Mutations in a nanobody designed against a bacterial integron gene cassette protein

The starting design was a 119-residue nanobody that sat with its CDR3 alongside a strand of its target, a bacterial integron gene cassette protein. All structures and effects on binding described here are plausible estimates from computational prediction, and none was measured. Residues are numbered sequentially along each chain, not by an antibody scheme.

Target sequence: MAKKTTAAHLVKQGMTILVDSLRWVVLESLYDLHGNGPNQPRQIIICDAHPDRAKETGVYMRGVHFSFETSAIVELGE

Starting nanobody sequence: QVQLVESGGGLVQAGGSLRLSCAASGSLPNVVSRGWYRQAPGKQRELVATIKNDDTLEYADSVKGRFTISRDNAKNTVYLQMNSLKPEDTAVYYCRHQQRRPNVDIIYWGQGTQVTVSS

Modelled complex:
């Protein structure tokens, strides 16, 4: 199975990403120079659970803040 | 599913003390950093204090010597002891937990608790 991936800093609003094999819709993506401590930058990717996933699980999660290394490989979904 | 719940806020006179608590509503494994942030009206949310699993501490300069952060990992709880409170400490205080995952951290924020310091 081929995986589509990108670097965390390239993830933009409107994309769908996979975290723990679950789909998330990106609401906002921002750089935080001190995200993991002084001069330890992180890419903060704020997501809602994909609508189809929320129905399946019965749990609606909104505004989840993911913190990635800026060059971390992020798997994309549809 | 997991929610962070702050408590202990309120109205206090300058020079007084408050103790904030923040607990997770369920299981939250692998939390590597816990902290408190605050946001006053018209200002950006700012760091107040953090504590890591190795007990590394960080405080905003404006609260050093007056505020003390502590934790109880078994309860997924973080505390902020606030002494010698000043009117400029008035803000909504938010707790933050950083959960470590293999390829990503998840940042959890509480809903916030109001702290008001009157002169």
């Amino acid at each position: 199975m081929a995986k589509k991936t990108t670097a965390a800093h390239l993830v933009k609003q409107g994309m769908t990403i996979l975290v723990d094999s679950l789909r998330w819709v990106v609401l906002e993506s921002l750089y935080d120079l001190h995200g993991n401590g002084p001069n330890q930058p992180r890419q903060i990717i704020i997501c809602d659970a994909h609508p189809d996933r929320a129905k399946e699980t019965g749990v609606y999660m909104r505004g989840v803040h993911f913190s990635f290394e800026t060059s971390a490989i992020v798997e994309l979904g549809e | 599913q997991v929610q962070l719940v702050e408590s202990g806020g309120g109205l206090v006179q300058a020079g007084g003390s408050l103790r904030l608590s923040c607990a997770a509503s369920g299981s939250l494994p692998n939390v590597v950093s816990r902290g408190w942030y605050r946001q006053a009206p018209g200002k950006q949310r700012e760091l107040v204090a953090t504590i890591k699993n190795d007990d590394t501490l960080e405080y905003a300069d404006s609260v050093k010597g007056r505020f003390t952060i502590s934790r109880d990992n078994a309860k997924n709880t973080v505390y902020l002891q606030m002494n010698s409170l000043k009117p400029e400490d008035t803000a909504v205080y938010y707790c933050r937990h950083q959960q470590r995952r293999p390829n990503v951290d998840i940042i959890y924020w509480g809903q916030g608790t109001q702290v008001t310091v009157s002169s």

Binder residues Asp105 and Ile107 formed backbone-to-backbone hydrogen bonds with target Ser67 and His65, respectively, much as neighbouring strands pair in a sheet. Binder Val104 rested against target Phe66 and Phe68, Ile106 against Phe66, Ile107 against His65 and Ser67, and framework Trp109 against His65. Salt bridges joined binder Arg101 to target Asp20 and binder Asp105 to target Arg42. Binder Gln98 hydrogen-bonded to target Asn36, and binder Arg100 lay near the like charge of Arg42. Each variant was built on the running best, initially this design, and compared with it.

The first variant combined Leu57 to Ile, in CDR2, with Ile107 to Tyr, in CDR3, and was predicted to bind more weakly. Leu57 had made no lasting contact with the target, whereas Ile107 had lain on the His65 strand. The variant could not be placed reliably, so its contacts were unknown and neither mutation could be blamed from this result alone.

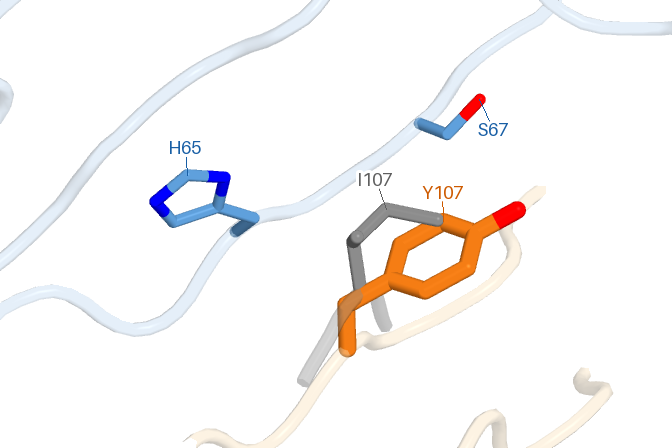
Binder Ile107 to Tyr near target His65 and Ser67, with the old side chain in gray, the new one in orange and target residues in blue. Each close-up shows one of several predicted models, with close polar atoms joined by dashes; the discussion ignores those that don't recur across predictions.

Ile107 to Tyr by itself was expected to hurt. Tyrosine kept the backbone hydrogen bond to target His65 and still lay against His65 and Ser67, so the contacts did not explain the decline.

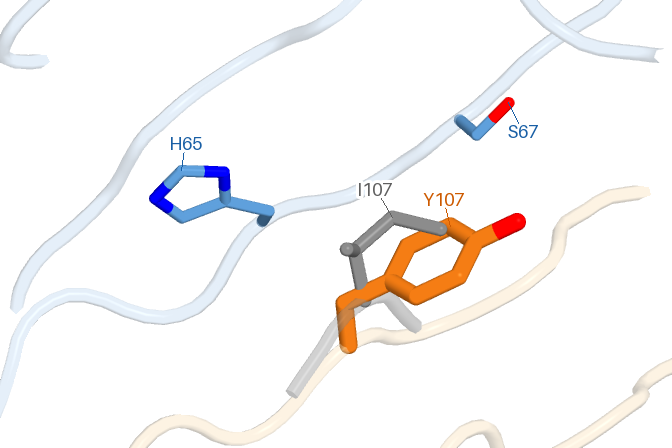
Binder Ile107 to Tyr, with target His65 and Ser67.

Leu57 to Ile by itself left predicted binding about the same. Neither of these similar hydrophobic side chains engaged the target steadily. This suggested that the tyrosine had been the more likely liability in the double mutant. The starting design remained the running best.

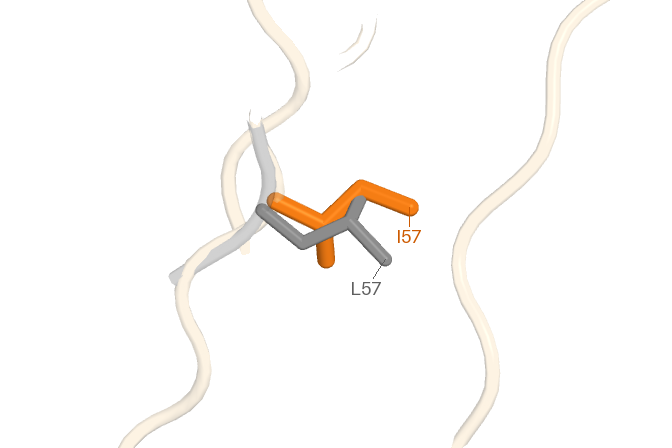
Binder Leu57 to Ile, with the old binder laid onto the new pose and no target residue near enough to draw.

Shortening Ile106 to Val was predicted to weaken binding greatly. The isoleucine had leaned on the ring of target Phe66, and with valine no reliable binding arrangement emerged. Valine is also hydrophobic and branched but is one carbon smaller, so the fit against Phe66 may depend on the full reach of isoleucine.

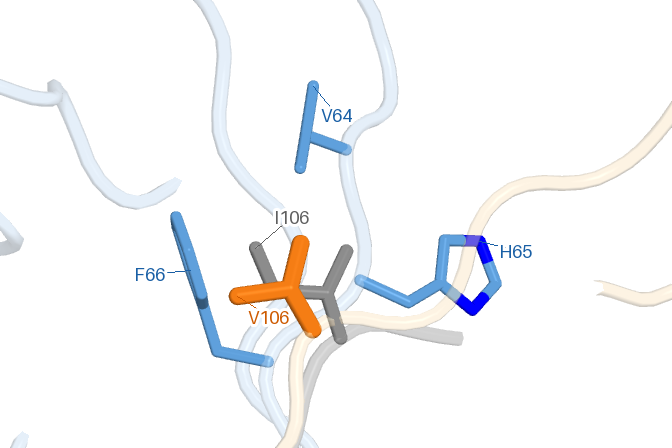
Binder Ile106 to Val, with target Val64, His65 and Phe66.

A variant carrying Arg100 to Asn and Ile107 to Ser, both in CDR3, was expected to bind more weakly. Asparagine removed a positive charge that had been near target Arg42, which could in principle relieve repulsion, while serine removed most of the side chain that had covered target His65 and Ser67. The modelled placement was uncertain, and the two effects could not be separated.

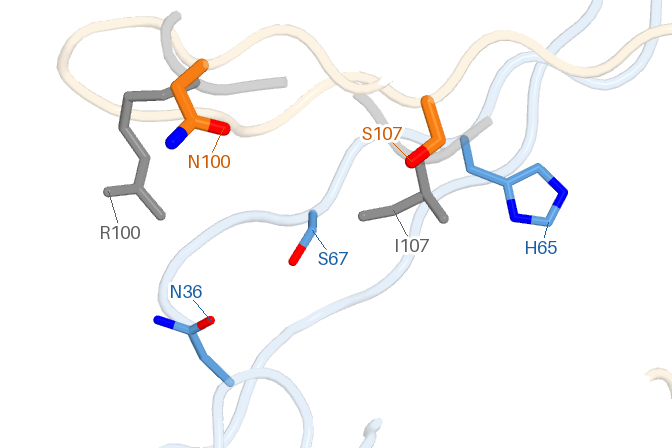
Binder Ile107 to Ser and Arg100 to Asn, with target Asn36, His65 and Ser67.

Arg96 to Gln, at the base of CDR3, was also expected to hurt. The arginine had only grazed target Gly35, and the shorter, neutral glutamine made no persistent contact. So small a loss was a thin explanation, and the arginine may also have helped to support the loop.

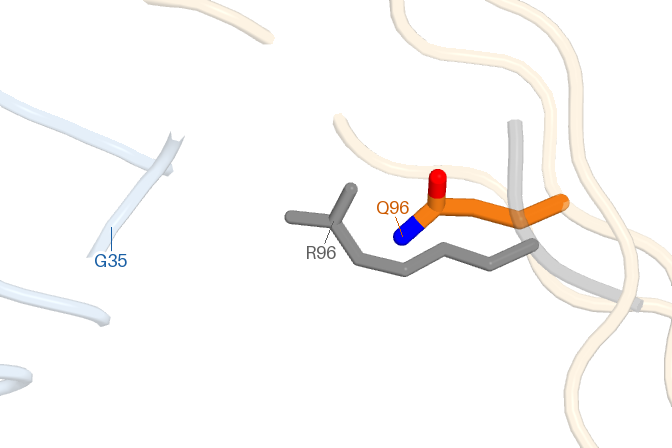
Binder Arg96 to Gln, with target Gly35.

Pairing Pro29 to Ile, in CDR1, with Ile107 to Tyr gave a variant predicted to bind far more tightly. Position 29 had no stable target contact before or after. Tyr107 kept the backbone hydrogen bond and side-chain contact with target His65 but did not pack against Ser67, and binder Trp109 lost its contact with His65. These changes did not account for the gain. Because the tyrosine alone had been unfavorable, the result pointed to Ile29 or to the combination, perhaps through a change in loop shape once the rigid proline was gone. Ile29 was not tested alone. Both mutations were carried forward in the new running best.

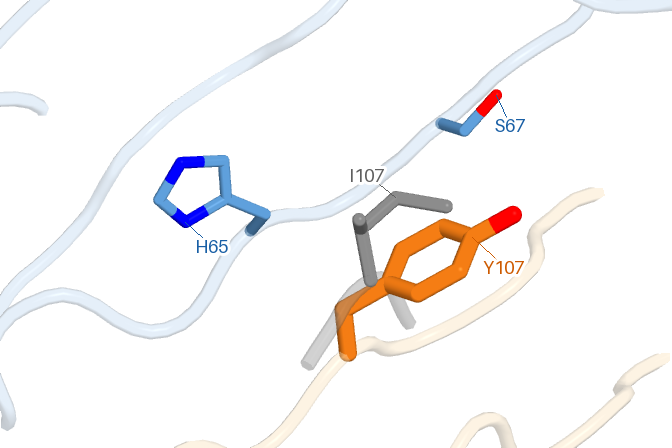
Binder Ile107 to Tyr, with target His65 and Ser67.

Lys52 to Ser, in CDR2, made little difference to predicted binding. Neither residue held a contact with the target. Elsewhere, binder Asn103 gained a hydrogen bond to the backbone of target Ile73, but this brought no clear advantage, and the mutation was not kept.

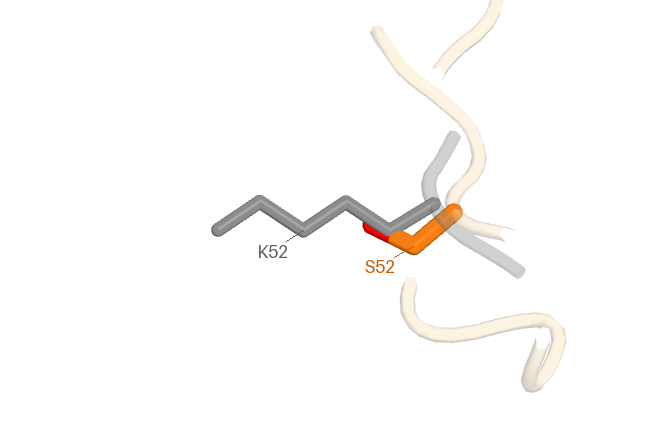
Binder Lys52 to Ser, with no target residue close enough to be drawn.

Together, the CDR3 mutations Asn103 to Leu and Tyr107 to Arg were expected to hurt badly. Asn103 had brushed target Ser67, Phe68, Glu69 and Ala72, while leucine brushed only Ser67 and Phe68. Arg107 preserved both the backbone hydrogen bond and the packing at target His65. Losing a polar group at 103 or adding a positive charge at 107 could have been responsible, but the modest contact changes did not single out either.

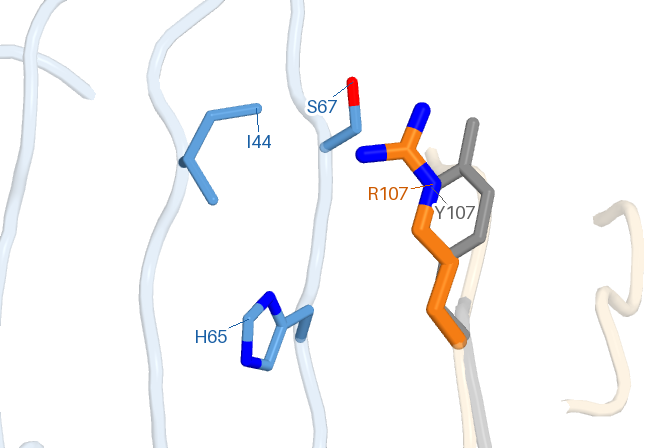
Binder Tyr107 to Arg, with target Ile44, His65 and Ser67.

With Arg101 to His, the nanobody was predicted to bind much more weakly. The arginine had formed a salt bridge with Asp20, in a target loop, whereas histidine merely rested against that residue. Histidine is shorter and mostly uncharged at neutral pH, so the loss of the charge pair was the likely cause.

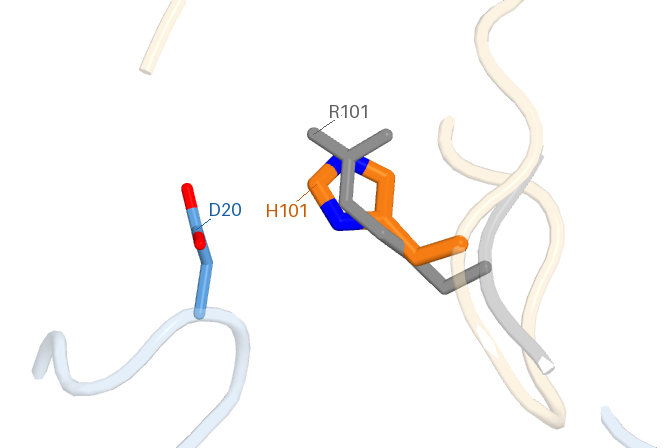
Binder Arg101 to His, with target Asp20.

Enlarging Tyr107 to Trp was predicted to weaken binding sharply. Tyrosine had been paired with target His65 through its backbone and had touched it with its side chain, but the tryptophan variant found no dependable position on the target. The larger double ring may have been too bulky to fit beside the paired strands.

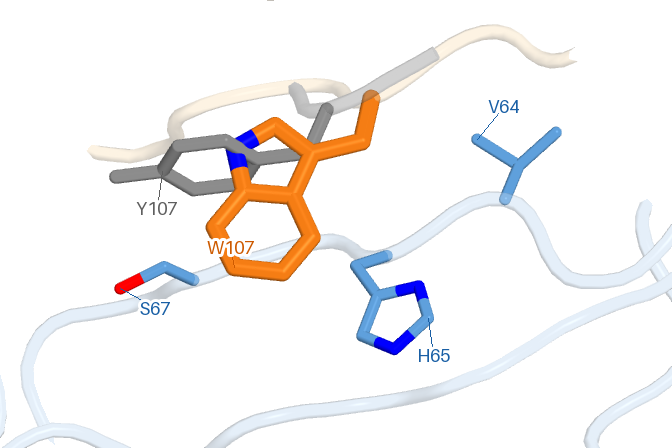
Binder Tyr107 to Trp, with target Val64, His65 and Ser67.

Tyr107 to Thr was expected neither to help nor to hurt appreciably. Threonine, a small residue well suited to strands, retained the backbone hydrogen bond to target His65 while giving up the side-chain packing. In this background, therefore, the aromatic ring appeared dispensable as long as the backbone pairing held. The running best kept Tyr107.

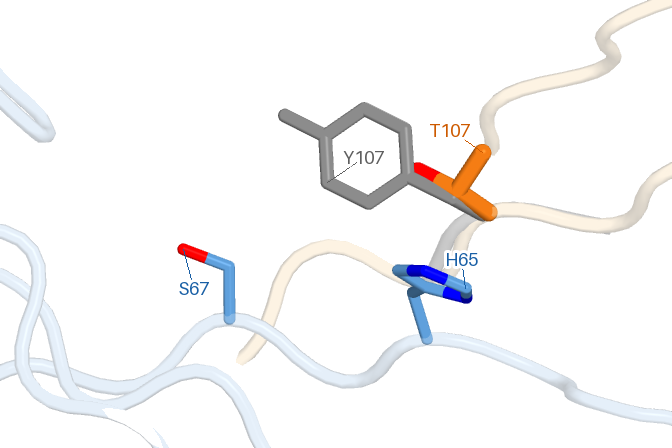
Binder Tyr107 to Thr, with target His65 and Ser67.

Gln98 to His, in CDR3, was expected to help. In the running best, Gln98 no longer made its original hydrogen bond to target Asn36, and histidine had no steady contact either. The gains lay elsewhere: binder Gln1 settled against target Leu22 and Trp24, and binder Asp105 recovered its salt bridge to target Arg42, which had lapsed in the running best. The histidine probably acted indirectly, by adjusting how the nanobody sat. This variant became the running best.

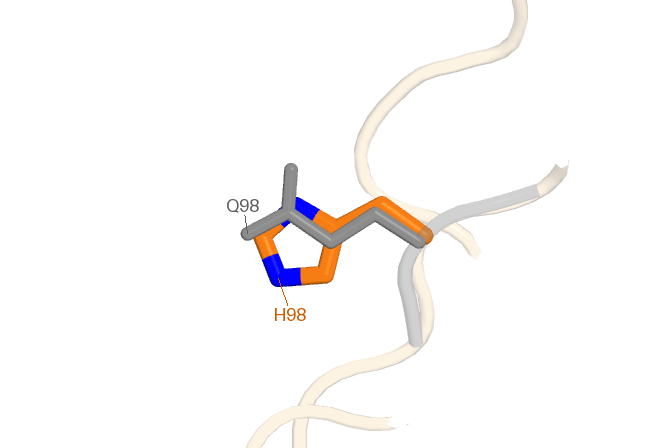
Binder Gln98 to His, with no target residue within drawing range.

The combination of Asp105 to Gly and Ile106 to Leu was predicted to bind far more weakly. Asp105 had supplied the salt bridge to target Arg42 and the backbone bond to Ser67, and Ile106 had packed against Phe66. Glycine removes the charge and loosens the backbone, while leucine changes the hydrophobic shape. The variant had no trustworthy placement, and either mutation might have been responsible.

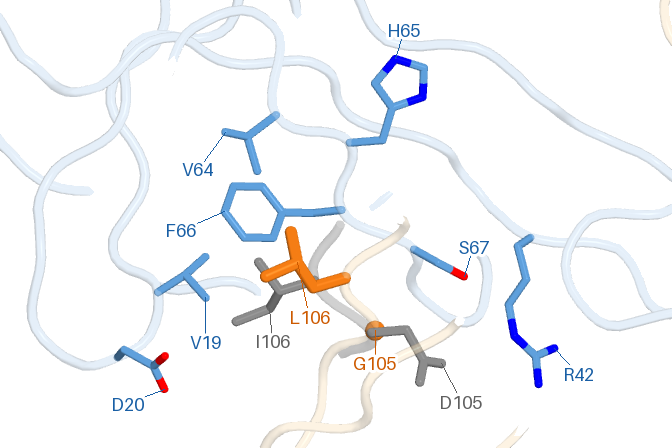
Binder Ile106 to Leu and Asp105 to Gly, with target Val19, Asp20, Arg42, Val64, His65, Phe66 and Ser67.

Asp105 to Pro was likewise expected to hurt severely, and the complex could not be modelled with confidence. Proline has no charge to pair with target Arg42, and its ring restricts the backbone and removes the amide hydrogen used in strand pairing. It may thus have disrupted both the salt bridge and the bond to target Ser67.

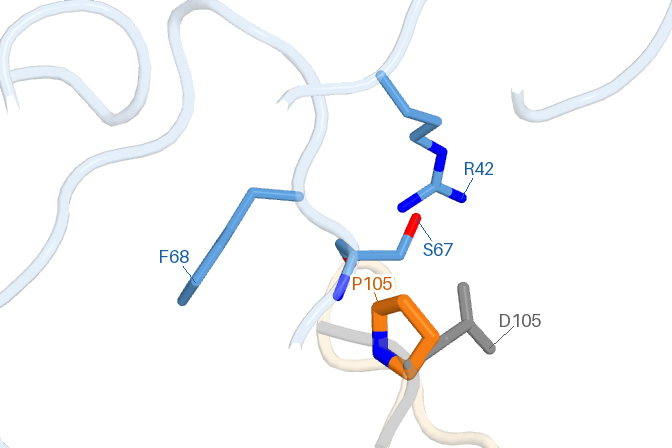
Binder Asp105 to Pro, with the variant laid onto the earlier design's pose and target Arg42, Ser67 and Phe68 drawn.

Gln99 to Glu, in CDR3, was predicted to tighten binding. Neither residue made a lasting target contact, and binder Gln1 lost its packing against target Trp24, so the contacts offered no explanation. The added negative charge might have offset the neighbouring binder residues Arg100 and Arg101. The mutation was carried forward.

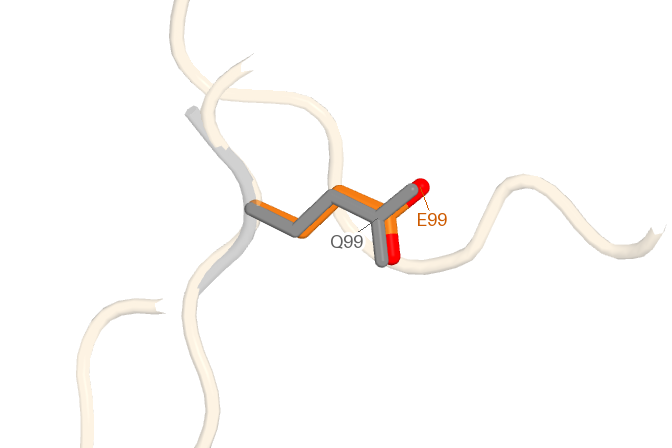
Binder Gln99 to Glu, with no target residue near enough to show.

The best design overall carried Pro29 to Ile, Gln98 to His, Gln99 to Glu and Ile107 to Tyr, and was predicted to bind far more tightly than the starting design.

Final nanobody sequence: QVQLVESGGGLVQAGGSLRLSCAASGSLINVVSRGWYRQAPGKQRELVATIKNDDTLEYADSVKGRFTISRDNAKNTVYLQMNSLKPEDTAVYYCRHHERRPNVDIYYWGQGTQVTVSS

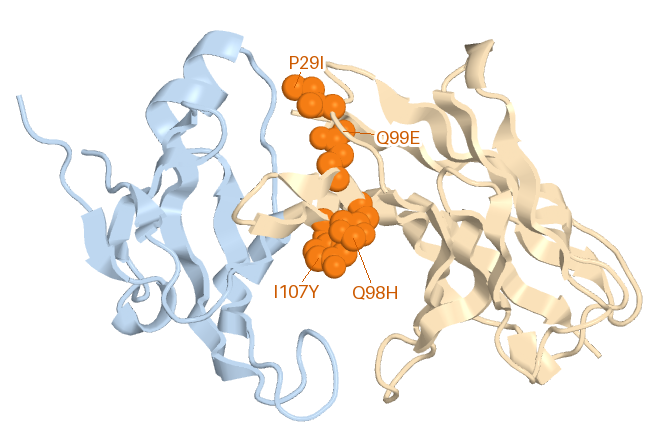
The whole final complex, with the target in pale blue, the binder in pale orange and the side chains that differ from the start as orange spheres.

Its interface was modelled with confidence and retained the strand pairing, both salt bridges and the packing against target Phe66 and Phe68. In addition, binder Tyr108 lay against target Met61 and Val64. In the framework, binder Gln1 touched target Leu22 and Met61 and hydrogen-bonded to the helical residue Arg53, while binder Gln3 touched target Val59.

For this target, the predictions favored a CDR3 that pairs its backbone with target His65 and Ser67 through binder positions 107 and 105. They favored hydrophobic side chains against the target's phenylalanines, with valine at 104, which was never varied, and isoleucine rather than valine at 106. They also favored complementary charges, with Arg101 facing target Asp20 and Asp105 facing target Arg42. The preference at 107 depended on context: isoleucine did better than tyrosine with Pro29, while tyrosine and threonine did about equally well with Ile29. The mutations to avoid were tryptophan at 107, proline at 105, histidine at 101 and, less strongly, glutamine at 96. The changes tried in CDR2 made little predicted difference on their own, whereas every improved variant included a mutation without steady target contact, at 29, 98 or 99, suggesting that the residues around the binding strand deserve attention too.